The target is a peptidyl-prolyl cis-trans isomerase from Archangiaceae.

Target sequence: MNRLFPLLSACLLFALSACDGGSSESGDPTQVSYAAALGVDLGAMNRSESGLYTQDLAVGTGATEVSIGRYLEVHYTGWLPDGTQFDSSRGTNKPFEFRFGYDRVIAGWEEGLVGMKAGSKRRLVIPSTLGYGARGSPPVIPPHSVLIFDVEVLTAR

Starting minibinder: DLEEEYERIEERYEEEKRNNGKRVYRYGMVPYSDEELREFGRIFYKLKRLFERLQRGEDTPELRREIRRRMREMERFQRRTLREMLREMRRQ

All structures and changes in binding here come from computation, not from measurement.

## Design 1: R8F

Problem: In the binder's first helix, Arg8 rests on the target's Tyr71 and forms a salt bridge with Glu97, but lies near the positive Arg157. What does phenylalanine do here?

Solution: Predicted binding is improved, and this design becomes the parent. Phe8 lies against the target's Tyr71, Glu97, Phe98 and Arg99. Broader packing and relief from charge repulsion probably outweigh the lost salt bridge.

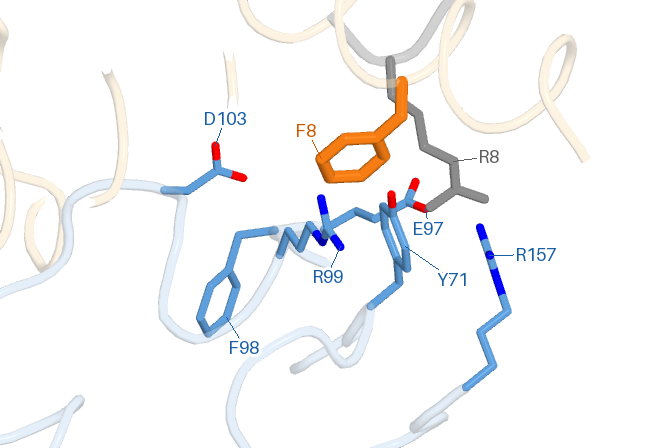
R8F, with the old side chain in gray, the new in orange, and target residues including Tyr71, Glu97 and Arg99 in blue. The close-ups each come from a single predicted structure, whose polar contacts are dashed; the description keeps to bonds found in a majority of the models.

## Design 2: E5R, G28P, E75D, M89Q

Problem: The binder's loop residue Gly28 hydrogen-bonds to target Ile106 and Tyr132. On the helices, Glu5 grazes target Tyr71, Glu75 pairs with target Arg99, and Met89 touches target Gly131. How do these swaps fare together?

Solution: Computed binding goes up, and all four pass into the new parent. Pro28 keeps the Ile106 bond and nestles among the target's Tyr76, Phe96, Val105 and Trp109. Asp75 retains the salt bridge, Gln89 bonds to the Gly131 backbone, and Arg5 approaches the like-charged Arg99. Filling a hydrophobic pocket with a rigid ring plausibly helps, though no swap is tested alone.

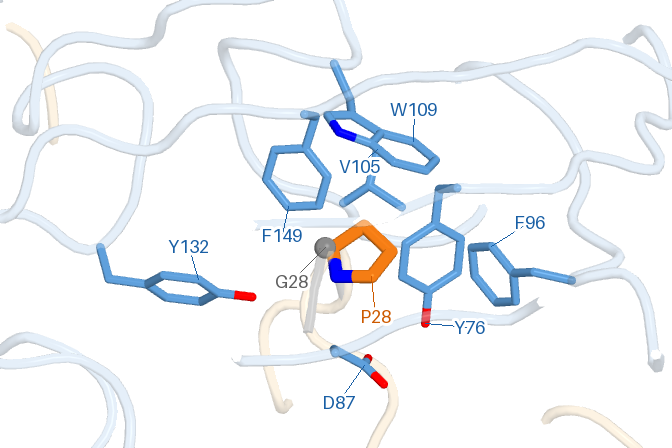
G28P among target residues Tyr76, Phe96, Val105 and Trp109.

## Design 3: Y27P

Problem: Tyr27, in the binder's loop, contacts the target's Phe86, Asp87, Tyr132, Ser137, Val140 and Ile141. What happens with a compact proline?

Solution: The swap is predicted to be neutral, so the parent stays. Pro27 gives up Asp87 and Ser137, but keeps the hydrophobic partners, and its backbone bonds to target Tyr76. Binder Pro28 also gains a bond to Tyr132, so gains may balance losses.

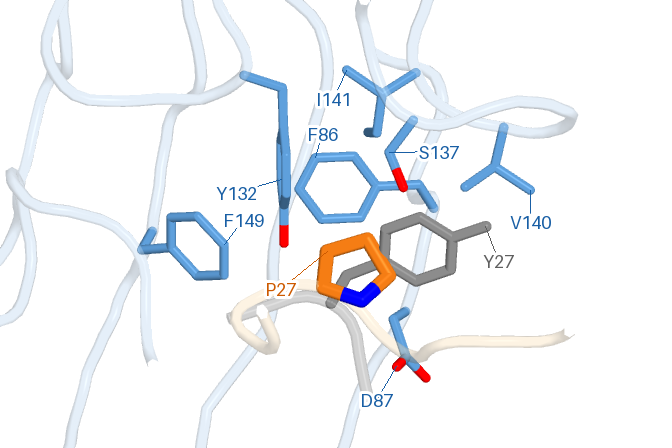
Y27P beside the target's Phe86, Tyr132, Val140 and Ile141.

## Design 4: Y25F, Y27G, T81I, L82D

Problem: Binder Tyr27 covers the target's Phe86 patch, while nearby Tyr25 skims target Asp87. In the third helix, Thr81 brushes target Arg104, and Leu82 rests on target Gly101 and Glu110. What follows from replacing all four?

Solution: The design scores far below the parent. Phe25 takes over much of the patch that Gly27 vacates, and Ile81 remains peripheral. Asp82 puts a negative charge beside Glu110, a likely cost, and glycine may also loosen the loop.

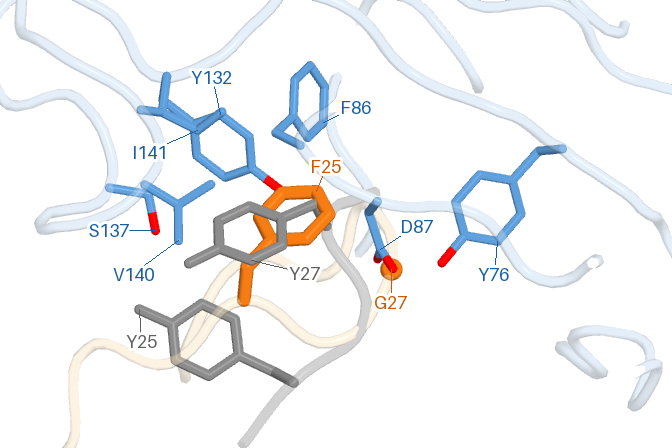
Y27G and Y25F with target residues Phe86, Asp87, Tyr132 and Val140.

## Design 5: R5F, R12N, R26A, R79K

Problem: Binder Arg5 sits near target Arg99, and Arg12 bonds to the target's Glu97 backbone. The loop's Arg26 leans on target Phe96, while third-helix Arg79 reaches target Ile68, Gly101 and Tyr102. What if these arginines are all exchanged?

Solution: Predicted binding is sharply reduced. Phe5 meets Arg99 and Ala26 still touches Phe96, but Asn12 bonds to target Asp103 instead of Glu97, and Lys79 keeps only Tyr102. Losing hydrogen bonds to the Glu97 and Gly101 backbones may explain part of the drop.

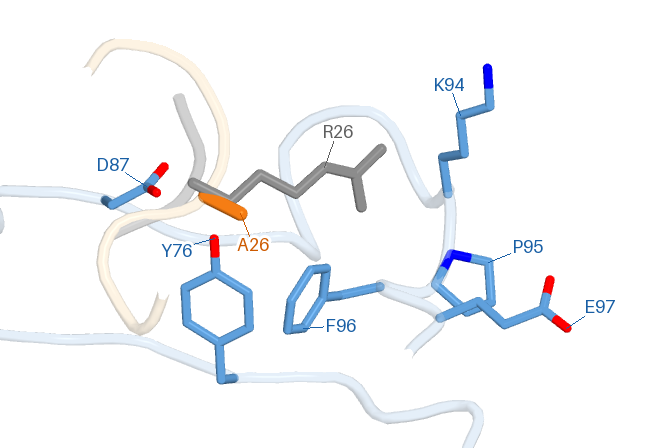
R26A near the target's Lys94, Pro95 and Phe96.

## Design 6: Y25A, P28V, M29F, Y32E

Problem: Along the binder's loop, Tyr25 grazes target Asp87, Pro28 fills its pocket, Met29 touches target Phe96, and Tyr32 lies on target Arg104. How does a rewritten loop compare?

Solution: Computed binding goes down. Phe29 adds contact with target Val105 and Glu32 pairs with Arg104, but Ala25 has no stable partner and Val28 misses target Tyr76. Valine may suit the pocket less well than proline, although the other swaps could contribute.

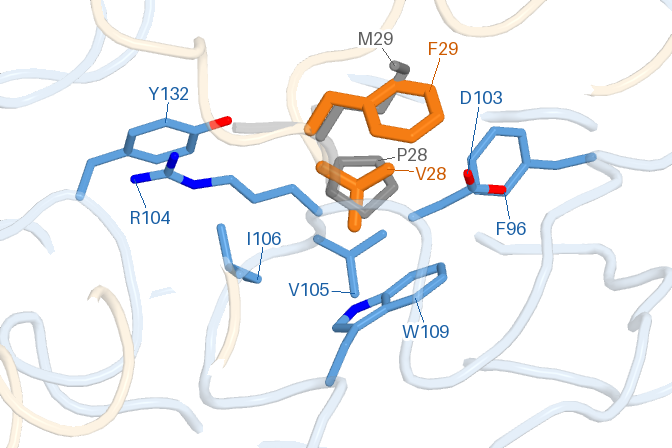
P28V and M29F with target residues Phe96, Val105 and Trp109.

## Design 7: M29L

Problem: The binder's Met29 touches target Phe96, and its backbone bonds to target Tyr132. Does leucine make a difference?

Solution: Predicted binding is essentially unchanged, and the swap is not kept. Leu29 preserves both interactions, suggesting that neither needs methionine. Binder Gln89 loses its bond to target Gly131 at no evident cost.

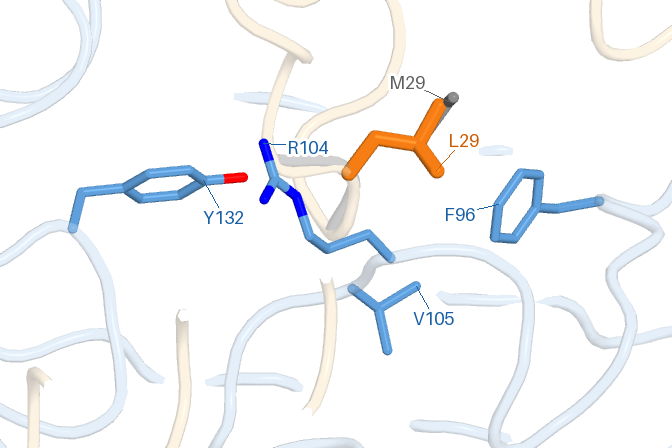
M29L beside the target's Phe96 and Tyr132.

## Design 8: F8R, Y27P, M29E, L82F

Problem: Binder Phe8 lies by target Tyr71, Tyr27 by target Phe86, Met29 by target Phe96, and Leu82 by target Gly101 and Glu110. What comes of changing all these sites?

Solution: The combination is predicted to be deleterious. Pro27 keeps part of its patch, Glu29 holds methionine's contacts, and Phe82 spreads over more of the target. Arg8 returns to the vicinity of target Arg157, and undoing the first design's gain is a likely cause.

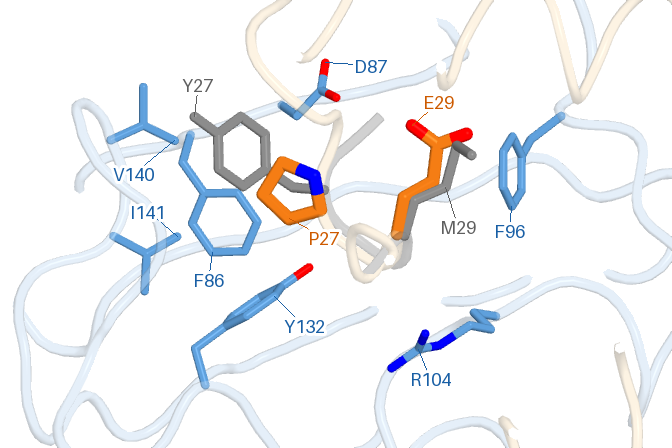
Y27P and M29E with target residues Phe86, Phe96 and Tyr132.

## Design 9: E16Q

Problem: Glu16, in the binder's first helix, has no lasting contact with the target. Does removing its charge matter?

Solution: The design scores about level with the parent, which stays. Gln16 only brushes target Arg104, probably too lightly to count.

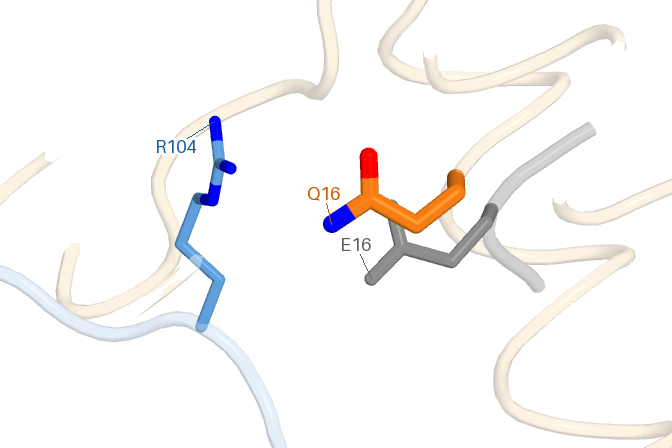
E16Q near the target's Arg104.

## Design 10: R5Y, R23W, R79K, M85I

Problem: Binder Arg5 is near target Arg99, and the loop's Arg23 skims target Pro138. In the third helix, Arg79 engages target Ile68, Gly101 and Tyr102, and Met85 touches target Arg104. Where do these swaps lead?

Solution: Predicted binding is reduced. Trp23 settles on the target's Pro138, Pro139 and Val140, Ile85 keeps Arg104, and Tyr5 makes only glancing contact. Lys79 again loses Ile68 and the Gly101 bond, hinting that arginine's reach matters there.

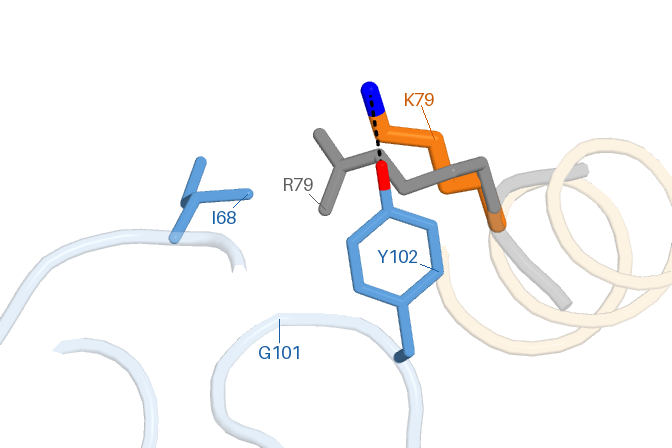
R79K with target residues Ile68, Gly101 and Tyr102.

## Design 11: Q78M

Problem: Gln78, in the binder's third helix, rests on target Tyr102 and hydrogen-bonds to target Asp103. How does nonpolar methionine compare?

Solution: Computed binding holds about steady, and the parent is retained. Met78 keeps the Tyr102 contact without the hydrogen bond, which may be worth little because water competes for the same polar groups.

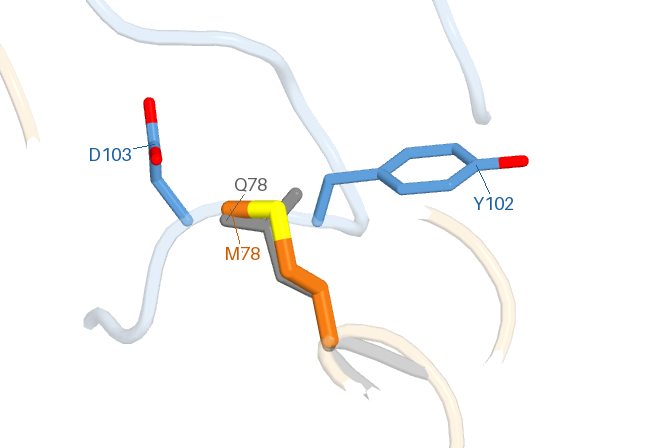
Q78M beside the target's Tyr102 and Asp103.

## Design 12: P31L

Problem: The binder's loop residue Pro31 bonds through its backbone to target Arg104. What does leucine change?

Solution: This swap is predicted to be neutral and is left behind. Leu31 makes the same bond, which apparently does not depend on the proline ring.

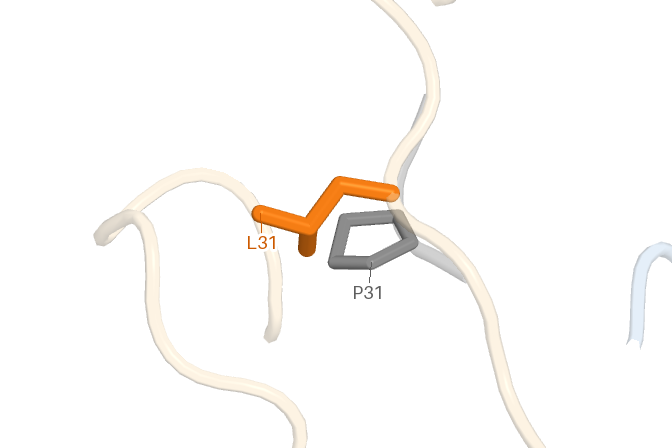
P31L, with no target residue close enough to be drawn.

## Design 13: L82A

Problem: Leu82, in the binder's third helix, sits against the target's Gly101 and Glu110. What is the effect of trimming it to alanine?

Solution: The design scores below the parent. Ala82 hardly reaches Gly101 and loses Glu110. Because this swap comes alone, it is good evidence that leucine's bulk supplies useful packing.

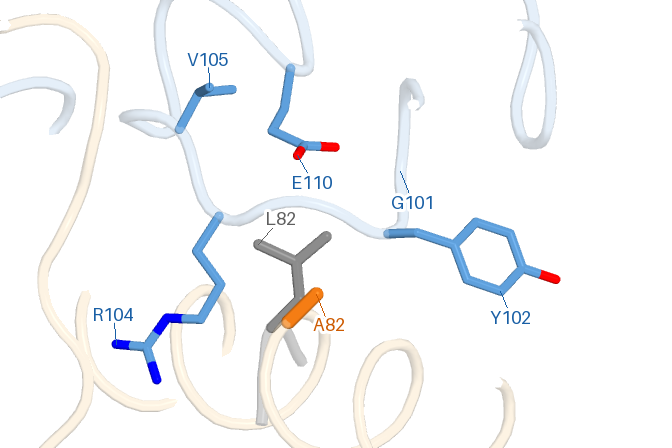
L82A with target residues including Gly101 and Glu110.

## Design 14: R5Y, F8E, Y32E, Q89N

Problem: Binder Arg5 neighbors target Arg99, and Phe8 covers the target's Tyr71 patch. Tyr32 lies on target Arg104, and Gln89 bonds to target Gly131. How does this set of swaps perform?

Solution: Computed binding goes down steeply. Glu32 still touches Arg104, but Tyr5 has no stable partner, Asn89 loses the bond, and Glu8 merely grazes Tyr71. Replacing a well-packed ring with an acid near target Glu97 is probably a major cost.

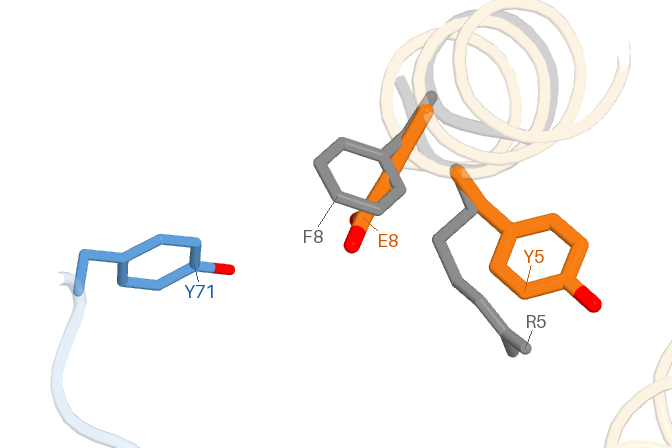
F8E and R5Y by the target's Tyr71, with the old binder laid onto the new pose.

## Design 15: Y27P, M29L, Y45E, Q89M

Problem: Binder Tyr27 and Met29 touch target Phe86 and Phe96 respectively, and Gln89 bonds to target Gly131. Tyr45, in the binder's second helix, has no regular target partner. What do these swaps add up to?

Solution: Predicted binding is about the same, so the parent stands. Pro27 and Leu29 behave much as they do singly, Glu45 stays off the interface, and Met89 makes only faint contact. The Gly131 bond again looks dispensable.

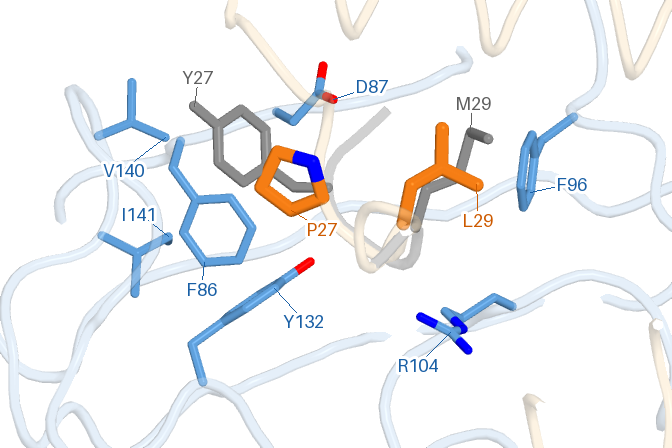
Y27P and M29L with target residues Phe86, Phe96 and Tyr132.

## Design 16: F8R, R23G, Y27P, L82F

Problem: Binder Phe8 and Tyr27 cover the target's Tyr71 and Phe86 patches, Arg23 skims target Pro138, and Leu82 meets target Gly101 and Glu110. How does this combination fare?

Solution: It is predicted to be deleterious. Gly23 makes no lasting contact, Pro27 keeps the hydrophobic partners, and Phe82 broadens its footprint. Arg8 again gives up the ring's packing, a likely cause, and binder Arg12 loses its bond to target Glu97. Since L82F appears only alongside F8R, its own effect is unresolved.

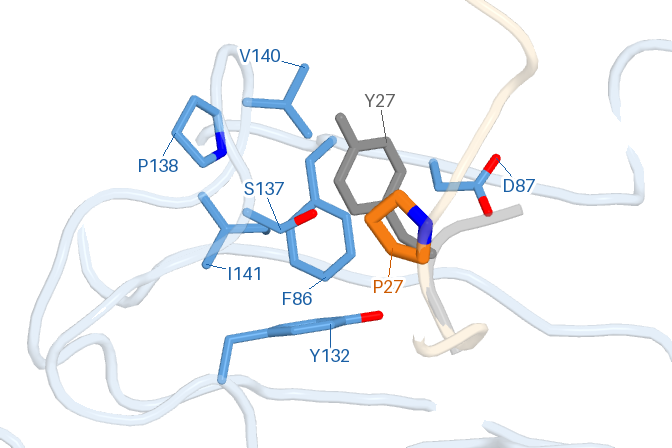
Y27P among the target's Phe86, Tyr132, Val140 and Ile141.

## Design 17: M29V, V30E, Y32E, D75E

Problem: In the binder's loop, Val30 lies against target Arg104, Val105 and Ile106, with Met29 on target Phe96 and Tyr32 on Arg104. Binder Asp75 pairs with target Arg99. What do a valine and three glutamates do?

Solution: The design scores below the parent. Val29, Glu32 and Glu75 keep their predecessors' contacts. Glu30 still bonds to Arg104 through its backbone but loses valine's packing, the most visible explanation, though it is not isolated.

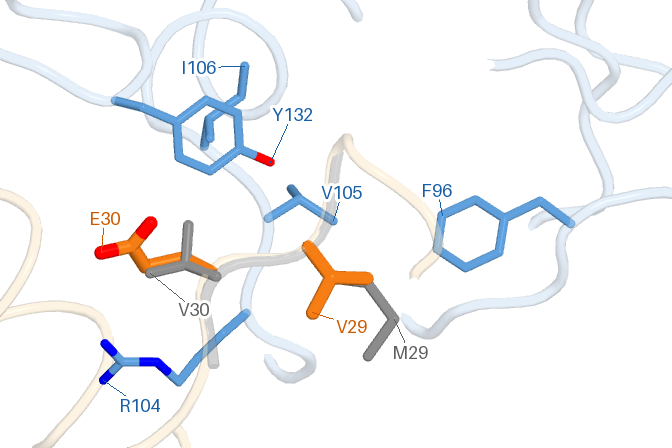
V30E and M29V with target residues Phe96, Arg104, Val105 and Ile106.

## What this target wants

The best design overall is Design 2, carrying E5R, R8F, G28P, E75D and M89Q.

Final sequence: DLEERYEFIEERYEEEKRNNGKRVYRYPMVPYSDEELREFGRIFYKLKRLFERLQRGEDTPELRREIRRRMREMDRFQRRTLREMLREQRRQ

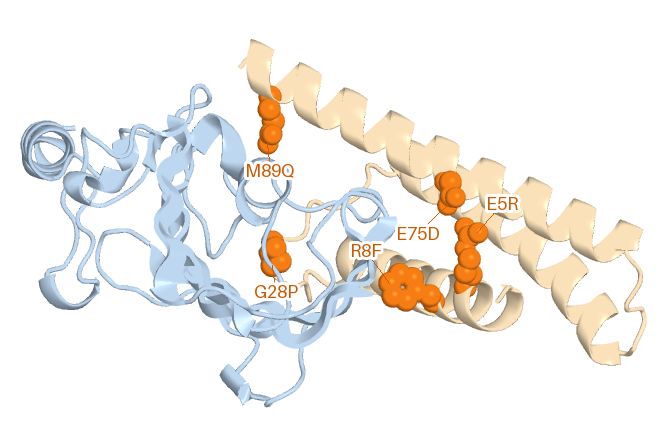
The final complex, with the target in pale blue, the binder in pale orange, and side chains that differ from the start as orange spheres.

The predictions favor a binder loop that combines backbone hydrogen bonds with hydrophobic packing. Proline at 28 appears to suit the pocket around target Phe96 and Trp109, and valine at 30 the target's Arg104 to Ile106 stretch, though both inferences rest on combined swaps. Position 27 accepts tyrosine or proline, 29 methionine or leucine, and 31 proline or leucine.

On the binder's helices, the clearest predicted preferences are phenylalanine at 8, against target Tyr71, and leucine over alanine at 82. Arginines at 12 and 79, which reach the target's backbone, seem worth keeping, whereas the hydrogen bonds from 78 and 89 look optional.

The predictions argue against a charged residue at 8 or a small one at 82. Less certainly, they also disfavor acids at 30, 32 or 82, glycine at 27, and lysine at 79.